# Editing a minibinder against the flavodoxin WrbA

A tryptophan sits among methionines and isoleucines in this largely helical site on the multimeric flavodoxin WrbA from Clostridiaceae. No experimental measurements are involved, so every structure and binding effect here is a computational prediction.

Target: MKCLVIHGSPRRGNTWDVLNLVKEEMKKNGDVEFIDIELRKQGIPSCVGCFNCIMKGENKCPHKDIISNITTKLEKADALIITSPVYSLQVTGLLKDFIDHMSYNFHRPRFFTKKALVITTTAGAGHTDVANYIKKVLHYWGFNYVNTLPIAYRGLELNNKNNERIHKAAKNFMNDLNSNKLHKPSIKSVAMFNIWRGMANEKNKFGSADYDYWNETELNKYPFSPKVEIGILKNGIGNFIYKMMKKHK

Starting binder: SKELRSLIIRAIRLFVFDSDVDFYDDGPAVIAALDDALARAAESLLSDESDDEFMLRRAYSPFQ

The predicted pose of the binder on its target:
């Protein structure tokens, strides 16, 4: 299987070390190829706020070439690992620049069969909140399941408790990937899908990009991705939400 | 009715984007979050904010 790794750190420090322990444990638990993208090497500029990716399509972003290189690899991957140290209670500016350029995925979710692991590290605090922020972002993009591994790293070495957490998280993540079983989406996930499905019913609200996406993918025909089972109750809930969200009066 | 539809869509929006319910939780916390979202949606209808404006506030958009 393929696992894309997005490195949010501007340097190879504590976050890099935790990631390498995760990779080593994953390799012990199955066959996996890692594709590493260090954001510090990509030259992603700040988002200019033009709204083109949402209104007109991601191919209209002024920075589309850099971003599409990353998203093409993500589309081909089975799994994502995304890492960040805590900088000023948040993700790094490097990771935030990447996330900002991915804003169109909020309206046009995908990645419904992909699973992720979020790794955050801190010398102090804030690592759980930052991991939960990234987890929320990935769910908005459509990821099937997102695991978190927030690590507080005080001093020069990992303590035994942190080592146990790292190895357990890596083993559990690799076992989930090897199962090839998809997690059942929650009511919240089904509701979110159908908000955007319903709002994309007409071209004029957000331009044509959302309408074109939902129609071309045929995702507008289903209350959730047809690759993922949701059961009869959530099927009904999803279609009800879709009906309420459509612009028919 | 149009007013009932407005209440429902605003409640769904608040439940999905403004509640603290975990994305993997289908238990009793969902019911509590829906009840809170309905109350907040009803309160929002006392203003002159349109449904389109409401659906876009706090929706993920870096350009609001």
């Amino acid at each position: 299987m393929k696992c894309l790794v997005i490195h949010g750190s501007p340097r190879r420090g504590n976050t890099w070390d935790v990631l390498n322990l995760v990779k080593e444990e994953m390799k012990k638990n199955g066959d996996v190829e890692f594709i590493d993208i260090e954001l510090r090497k990509q030259g992603i500029p700040s988002c200019v706020g033009c709204f083109n990716c949402i209104m007109k399509g991601e191919n209209k972003c002024p920075h589309k070439d850099i971003i599409s290189n990353i998203t093409t690899k993500l589309e081909k991957a089975d799994a994502l690992i995304i890492t960040s140290p805590v900088y000023s209670l948040q993700v790094t500016g490097l990771l935030k620049d990447f996330i900002d350029h991915m804003s169109y995925n909020f309206h046009r979710p995908r990645f419904f069969t992909k699973k992720a692991l979020v790794i955050t590290t801190t010398a102090g605090a804030g690592h759980t909140d930052v991991a939960n922020y990234i987890k929320k972002v990935l769910h908005y993009w459509g990821f099937n399941y997102v695991n978190t591994l927030p690590i507080a790293y005080r001093g020069l070495e990992l303590n035994n408790k942190n080592n146990e957490r790292i190895h357990k998280a890596a083993k559990n993540f690799m076992n989930d990937l090897n199962s090839n079983k998809l997690h059942k989406p929650s009511i919240k996930s089904v509701a979110m899908f159908n908000i955007w499905r319903g709002m994309a019913n007409e071209k004029n609200k957000f331009g044509s990009a959302d309408y074109d996406y939902w129609n071309e993918t045929e995702l507008n025909k289903y209350p959730f991705s047809p690759k993922v089972e949701i059961g009869i109750l959530k099927n009904g809930i999803g279609n009800f939400i879709y009906k309420m969200m459509k612009k028919h009066k | 009715s149009k007013e009932l539809r407005s209440l429902i869509i605003r409640a769904i929006r608040l439940f999905v984007f403004d509640s603290d319910v975990d994305f993997y939780d289908d238990g009793p916390a969902v019911i509590a979050a829906l009840d809170d979202a309905l109350a907040r949606a009803a309160e929002s209808l006392l203003s002159d904010e349109s449904d389109d404006e409401f659906m876009l506030r706090r929706a993920y958009s870096p350009f609001q």

The binder's first helix lies against target Ile195, Trp196, Met244 and Met245. The following loop reaches target His139 and Ser186, and the third helix leads into a short tail. The binder has 64 residues, so higher numbers always mean the target, and the rest mean the binder unless labelled otherwise.

## Trial 1: D18S+M55K+S61A

Asp18, in the first helix, has no stable partner. Met55, in the third, rests on Met245, and tail residue Ser61 grazes target Phe51 and Ile54. The combination weakens predicted binding relative to the start. None of the replacements holds a contact, so lost methionine packing may contribute.

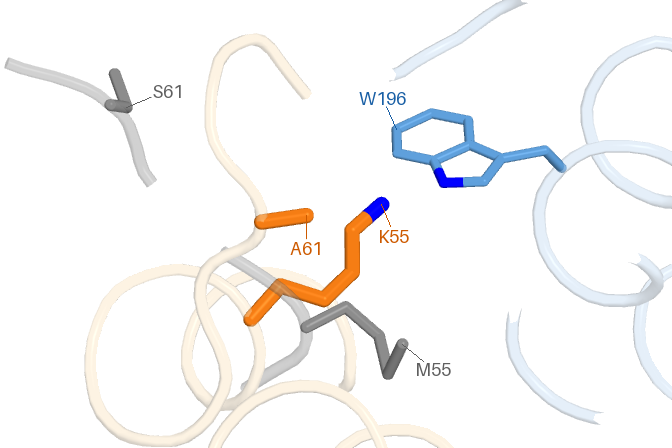
M55K and S61A near target Trp196, with the old binder overlaid on the new pose (old side chains gray, new orange, target blue). Each close-up shows one of several predicted models, with close polar atoms joined by dashes; a bond that most other predictions lack is treated as absent in the text.

## Trial 2: R5E+R13M+M55K

In the first helix, Arg5 hydrogen-bonds to the Met244 and Lys246 backbones and Arg13 brushes Ile195, while Met55 again starts against Met245. This variant is predicted to bind more tightly and becomes the best design so far.

Glu5 forms a salt bridge with Lys247, and Met13 covers Ile195 and Met245. Lys55 lies along Met199 and hydrogen-bonds to the Met245 and Lys247 backbones. Charge pairing and nonpolar packing plausibly both help. M55K also appears in trial 1, so its contacts seem to depend on context.

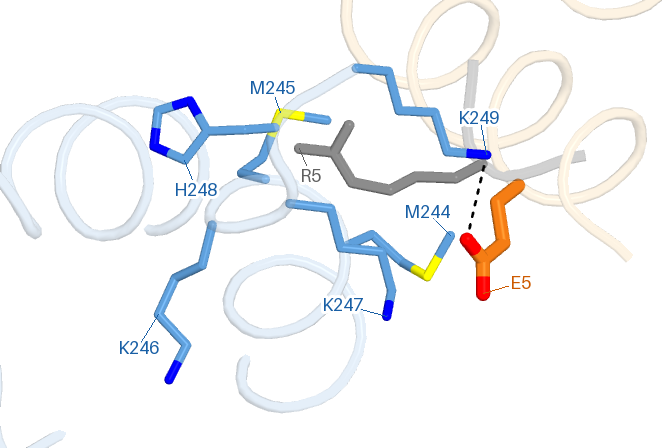
R5E beside target residues Met244 through Lys249.

## Trial 3: S6W

Ser6, in the first helix, only skims Lys249. Next to the best design so far, the S6W variant is predicted to bind worse. Trp6 packs and hydrogen-bonds with His248, but Ile12 loses Met245 and Met13 loses Ile195. The bulky ring may nudge the helix off its hydrophobic seat.

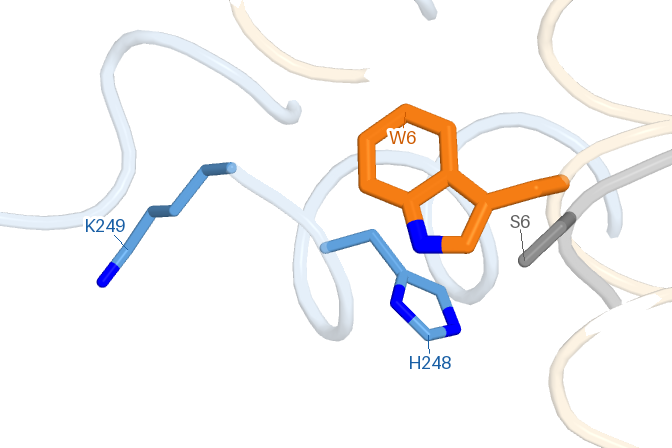
S6W with target His248 and Lys249.

## Trial 4: K55D

Lys55 touches Met199 and bonds to the target backbone. Modeling suggests that, upon K55D, the binder loses much of its affinity. The pose shifts, and Asp55 merely grazes Lys205. Aspartate is short and cannot donate hydrogen bonds to backbone carbonyls, which probably explains the loss.

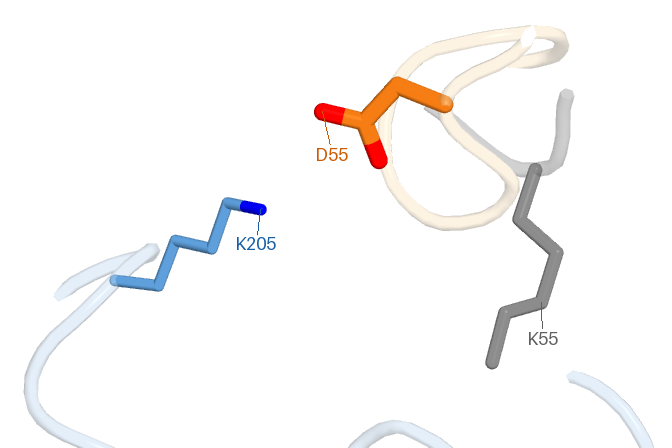
K55D near target Lys205, with the old binder overlaid on the new pose.

## Trial 5: M13L+F23K+D26T

Met13 covers Ile195 and Met245. In the loop, Phe23 nestles among His139, Tyr140, Lys188 and Met192, while Asp26 bonds to the Ile187 backbone and pairs with Lys234. With these edits, the model suggests, the binder may well bind far less avidly. Leu13 keeps both partners, but Lys23 and Thr26 hold none, pointing to the loop as the likely cause.

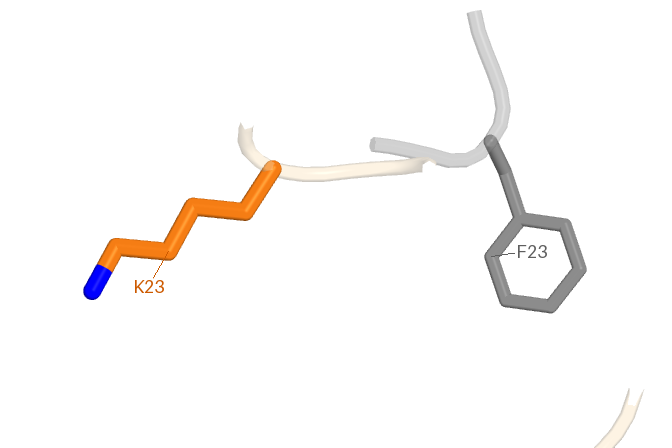
F23K, with the old binder overlaid on the new pose and no target residue near enough to draw.

## Trial 6: K55L

Lys55 offers a carbon chain to Met199 and an amine to the target backbone. K55L weakens predicted binding, though less than K55D does. Leu55 rests on Met245 without hydrogen bonds, suggesting that nonpolar contact only partly replaces the lysine here.

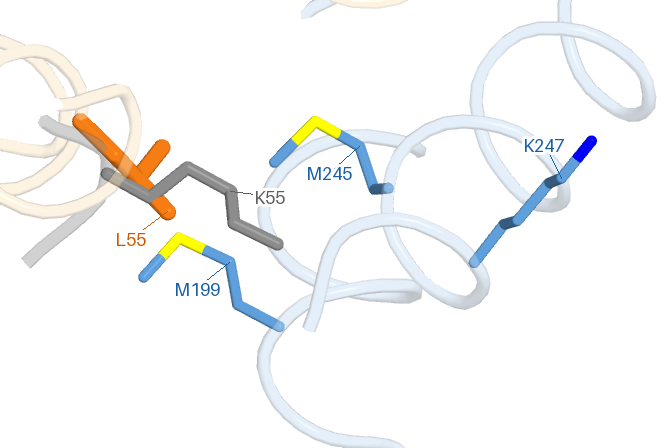
K55L with target Met199, Met245 and Lys247.

## Trial 7: D25E

Loop residue Asp25 makes only glancing contact with Ser186. D25E is predicted to bind about as tightly as the best design so far, and is not kept. Glu25 is just as peripheral, so the extra length probably matters little.

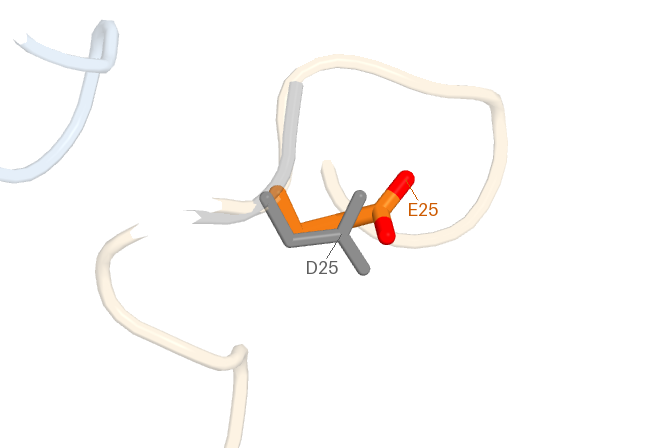
D25E, with no target residue near enough to draw.

## Trial 8: F23T+L56F+Y60M

Phe23 sits by His139 and Tyr140, third-helix Leu56 touches Phe206, and tail residue Tyr60 meets target Ile54, His107 and Phe206. Next to the best design so far, this variant is predicted to bind far worse. Thr23 makes only a backbone bond with Ile187, Phe56 adds Lys205, and Met60 retains just Phe206. Losing two well-packed rings probably outweighs the gain.

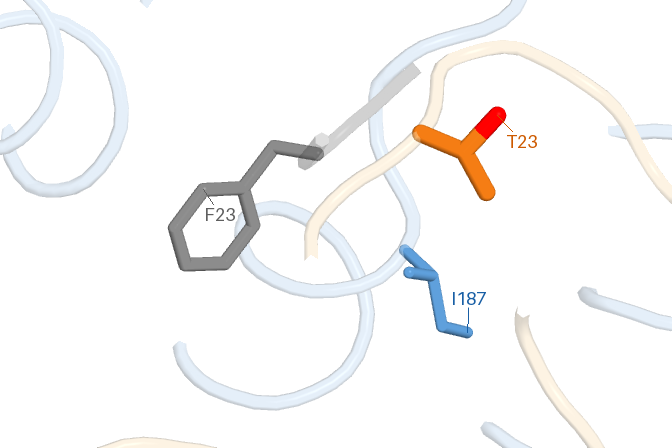
F23T near target Ile187, with the old binder overlaid on the new pose.

## Trial 9: F17L+F23W+L56P

Phe17, in the first helix, leans on Ile195 and Trp196, Phe23 on the His139 patch, and Leu56 on Phe206. Modeling suggests a large loss of affinity, with no reliable placement of the binder. Proline could disrupt the third helix, but there are no contacts to separate the edits.

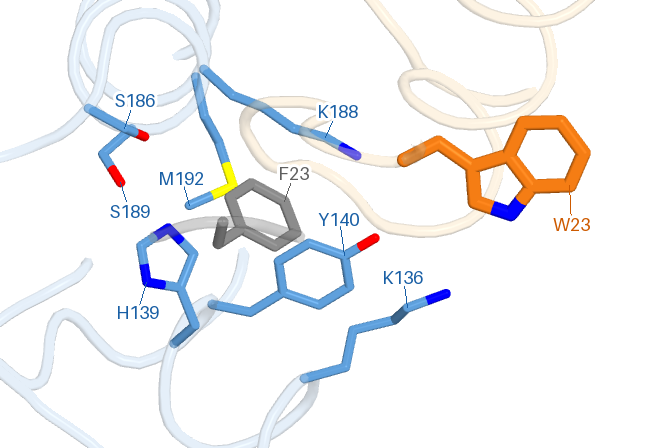
F23W overlaid on the earlier pose, near target His139, Tyr140, Lys188 and Met192.

## Trial 10: M13F+F23D+Y24D

Met13 touches Ile195 and Met245. Phe23 and its loop neighbour Tyr24 share His139, and Tyr24 also reaches Lys135, Tyr145 and Val146. With these edits, the binder is expected to bind far less avidly. Phe13 adds Met199, and Asp23 and Asp24 form salt bridges with Lys188 and Lys135, respectively. Those ion pairs apparently cannot make up for the lost aromatic packing.

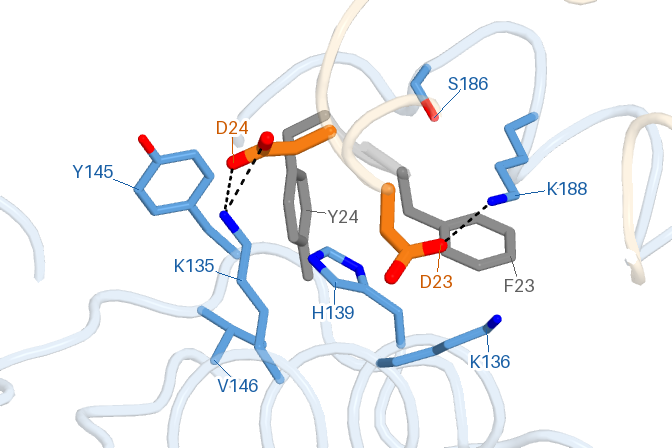
F23D and Y24D with target Lys135, His139, Tyr145 and Lys188.

## Trial 11: I9V+I12Y+V21W

In the first helix, Ile9 contacts Met244 and Met245, and Ile12 sits among Ile195, Ile241 and Met245. Loop residue Val21 touches Lys188 and bonds to it through the backbone. The edits sharply weaken predicted binding. Val9 keeps both methionines, Tyr12 trades Ile195 and Met245 for Phe240, and Trp21 loses the hydrogen bond. Tyrosine may be too large for this spot.

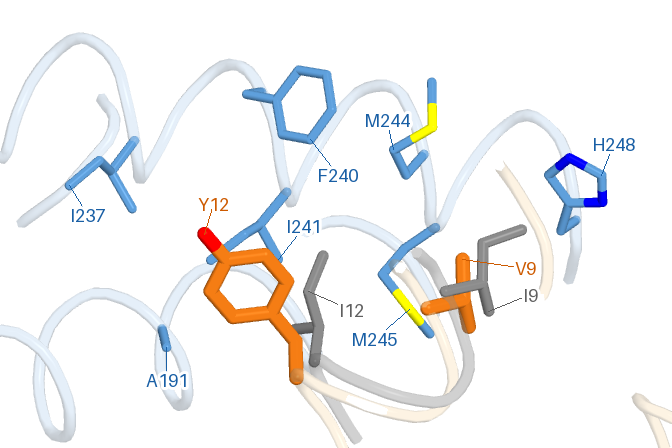
I12Y and I9V with target Phe240, Ile241, Met244 and Met245.

## Trial 12: D26T

Asp26 touches Ser186, bonds to the Ile187 backbone and pairs with Lys234. With D26T alone, the binder is predicted to bind far more loosely, and no trustworthy pose emerges. The carboxylate probably anchors the loop in a way that neutral threonine cannot. This edit could be enough to explain trial 5.

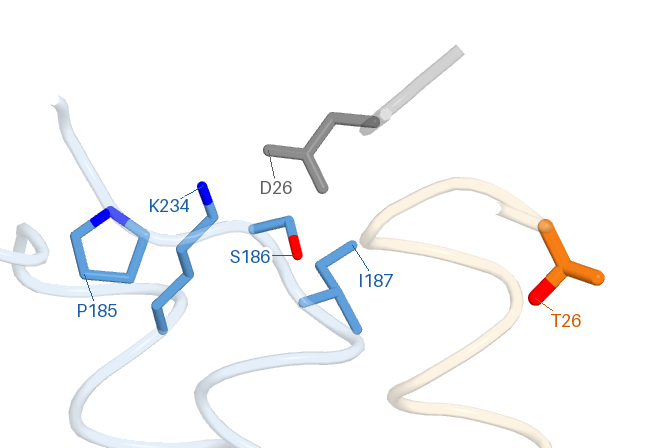
D26T overlaid on the earlier pose, near target Ser186, Ile187 and Lys234.

## Trial 13: F23P

Besides its ring contacts around His139, Phe23 bonds through its backbone to Ser186 and Ser189. Next to the best design so far, the F23P variant is predicted to bind better, and is carried forward.

Pro23 lies against Lys135 and His139 and keeps the Ser186 bond. Tyr24 gains Phe143 and Asn144, and Phe17 gains Tyr140, although several hydrogen bonds disappear. Proline restricts the backbone, so it may hold the loop in a shape that seats its neighbours well. A ring as large as phenylalanine's is apparently unnecessary here.

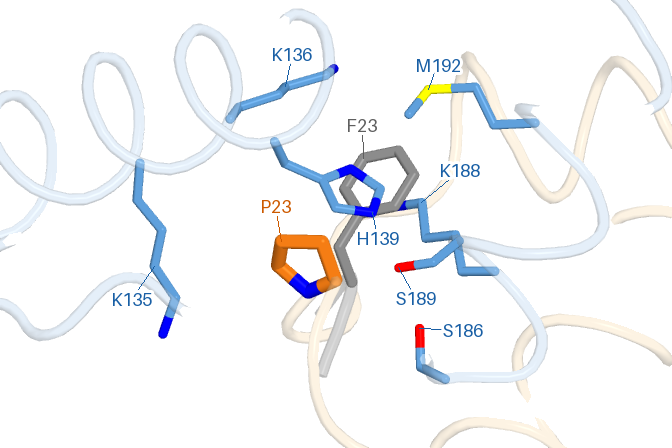
F23P with target Lys135, His139, Ser186 and Lys188.

## Trial 14: D18A+D52E+P62E

Asp18 has no stable partner, third-helix Asp52 brushes His248 and Lys249, and tail residue Pro62 touches Phe106. Modeling suggests that the binder loses a great deal of affinity. None of the new residues holds a contact, and Phe17 leaves Ile195 and Trp196. That loss may matter, but the contacts do not show which edit causes it.

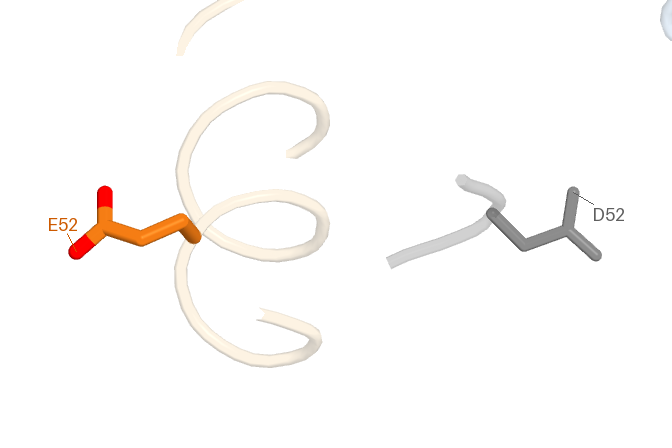
D52E, with the old binder overlaid on the new pose and no target residue near enough to draw.

## Trial 15: E3R+P62E+F63L

Glu3, in the first helix, has no lasting contact. Pro62 touches Phe106, and Phe63 meets target Phe51, Ile54 and Ser103. With these edits, the binder may well bind more avidly, according to the model, and all three are kept.

Arg3 only grazes Lys249. Glu62 hydrogen-bonds to His107 and lies on target Phe51 and Ile54, while Leu63 reaches target Phe51, Met55 and Phe206. A better-seated tail seems likely, though P62E also appears in trial 14 and cannot take the credit alone.

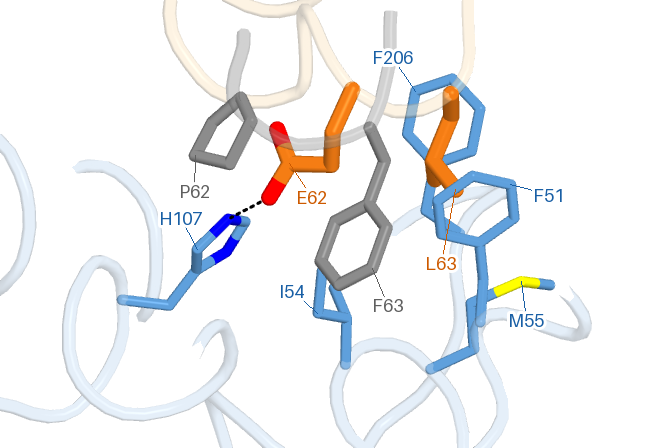
F63L and P62E near target Phe51, Ile54, Met55, His107 and Phe206, with the old binder overlaid on the new pose.

## Trial 16: E5H+F17A+E62D

Glu5 pairs with Lys247, Phe17 contacts Tyr140, Ile195 and Trp196, and Glu62 bonds to His107. The edits greatly weaken predicted binding and leave no dependable pose. Removing a charge, deleting a ring and shortening a side chain could each contribute.

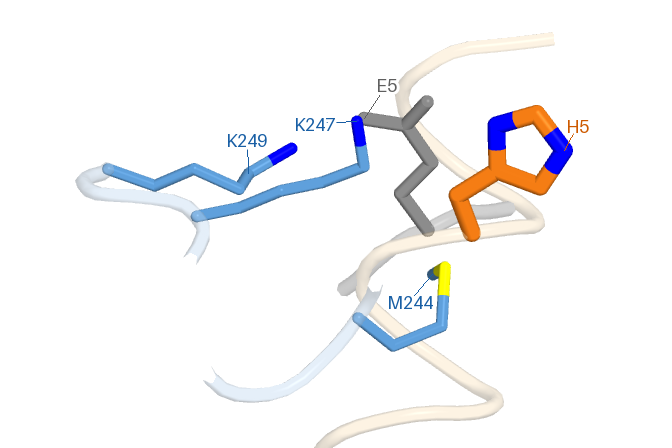
E5H overlaid on the earlier pose, near target Met244, Lys247 and Lys249.

## Trial 17: P23F+D52E+E62P

Pro23 engages His139 and Ser186, Asp52 now grips His248 and Lys249, and Glu62 bonds to His107. This variant is predicted to bind far more loosely. Phe23 recovers its broad packing, but Tyr24 loses Phe143 and Asn144, Glu52 keeps only a bond to His248, and Pro62 has no stable partner. Those losses probably outweigh the restored ring.

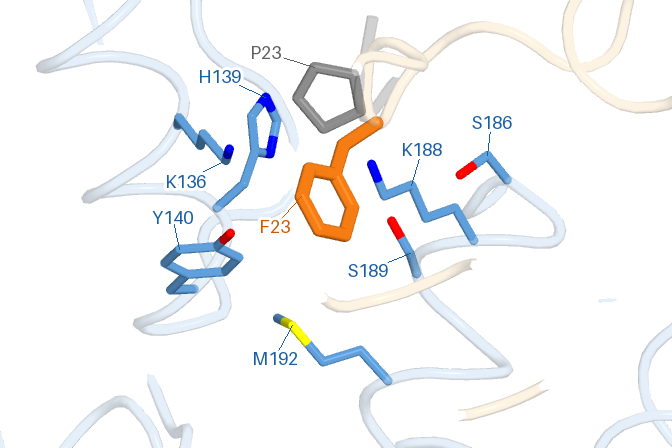
P23F with target Lys136, His139, Tyr140, Lys188 and Met192.

## The final design

The best design overall comes from trial 15. It carries E3R+R5E+R13M+F23P+M55K+P62E+F63L and is predicted to bind far better than the start.

Final binder: SKRLESLIIRAIMLFVFDSDVDPYDDGPAVIAALDDALARAAESLLSDESDDEFKLRRAYSELQ

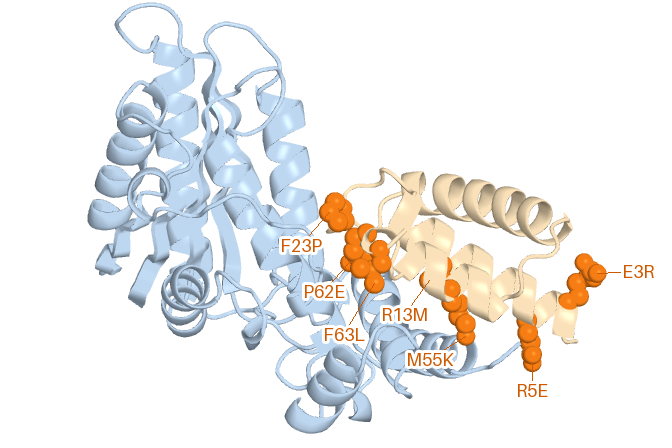
The final complex, with the target pale blue, the binder pale orange and side chains that differ from the start as orange spheres.

## What this target wants

The predictions favor a nonpolar face on the first helix, with Ile9, Ile12, Met13, Val16 and Phe17 covering the target surface around Ile195, Trp196 and Met245. In the loop, they favor a rigid Pro23 and the Asp26 carboxylate, each supported by a single edit, and probably an aromatic Tyr24.

The target's lysine-rich end appears to suit acidic Glu5 and Asp52, with Lys55 donating hydrogen bonds to its backbone. In the binder's tail, grouped edits point to an aromatic Tyr60, Glu62 reaching His107, and a nonpolar Leu63.

The predictions argue against tryptophan at binder position 6, threonine at 26, and aspartate or leucine at 55. Tyrosine at 12, smaller residues at 17 and glutamate at 52 also look risky, although each is seen only alongside other edits.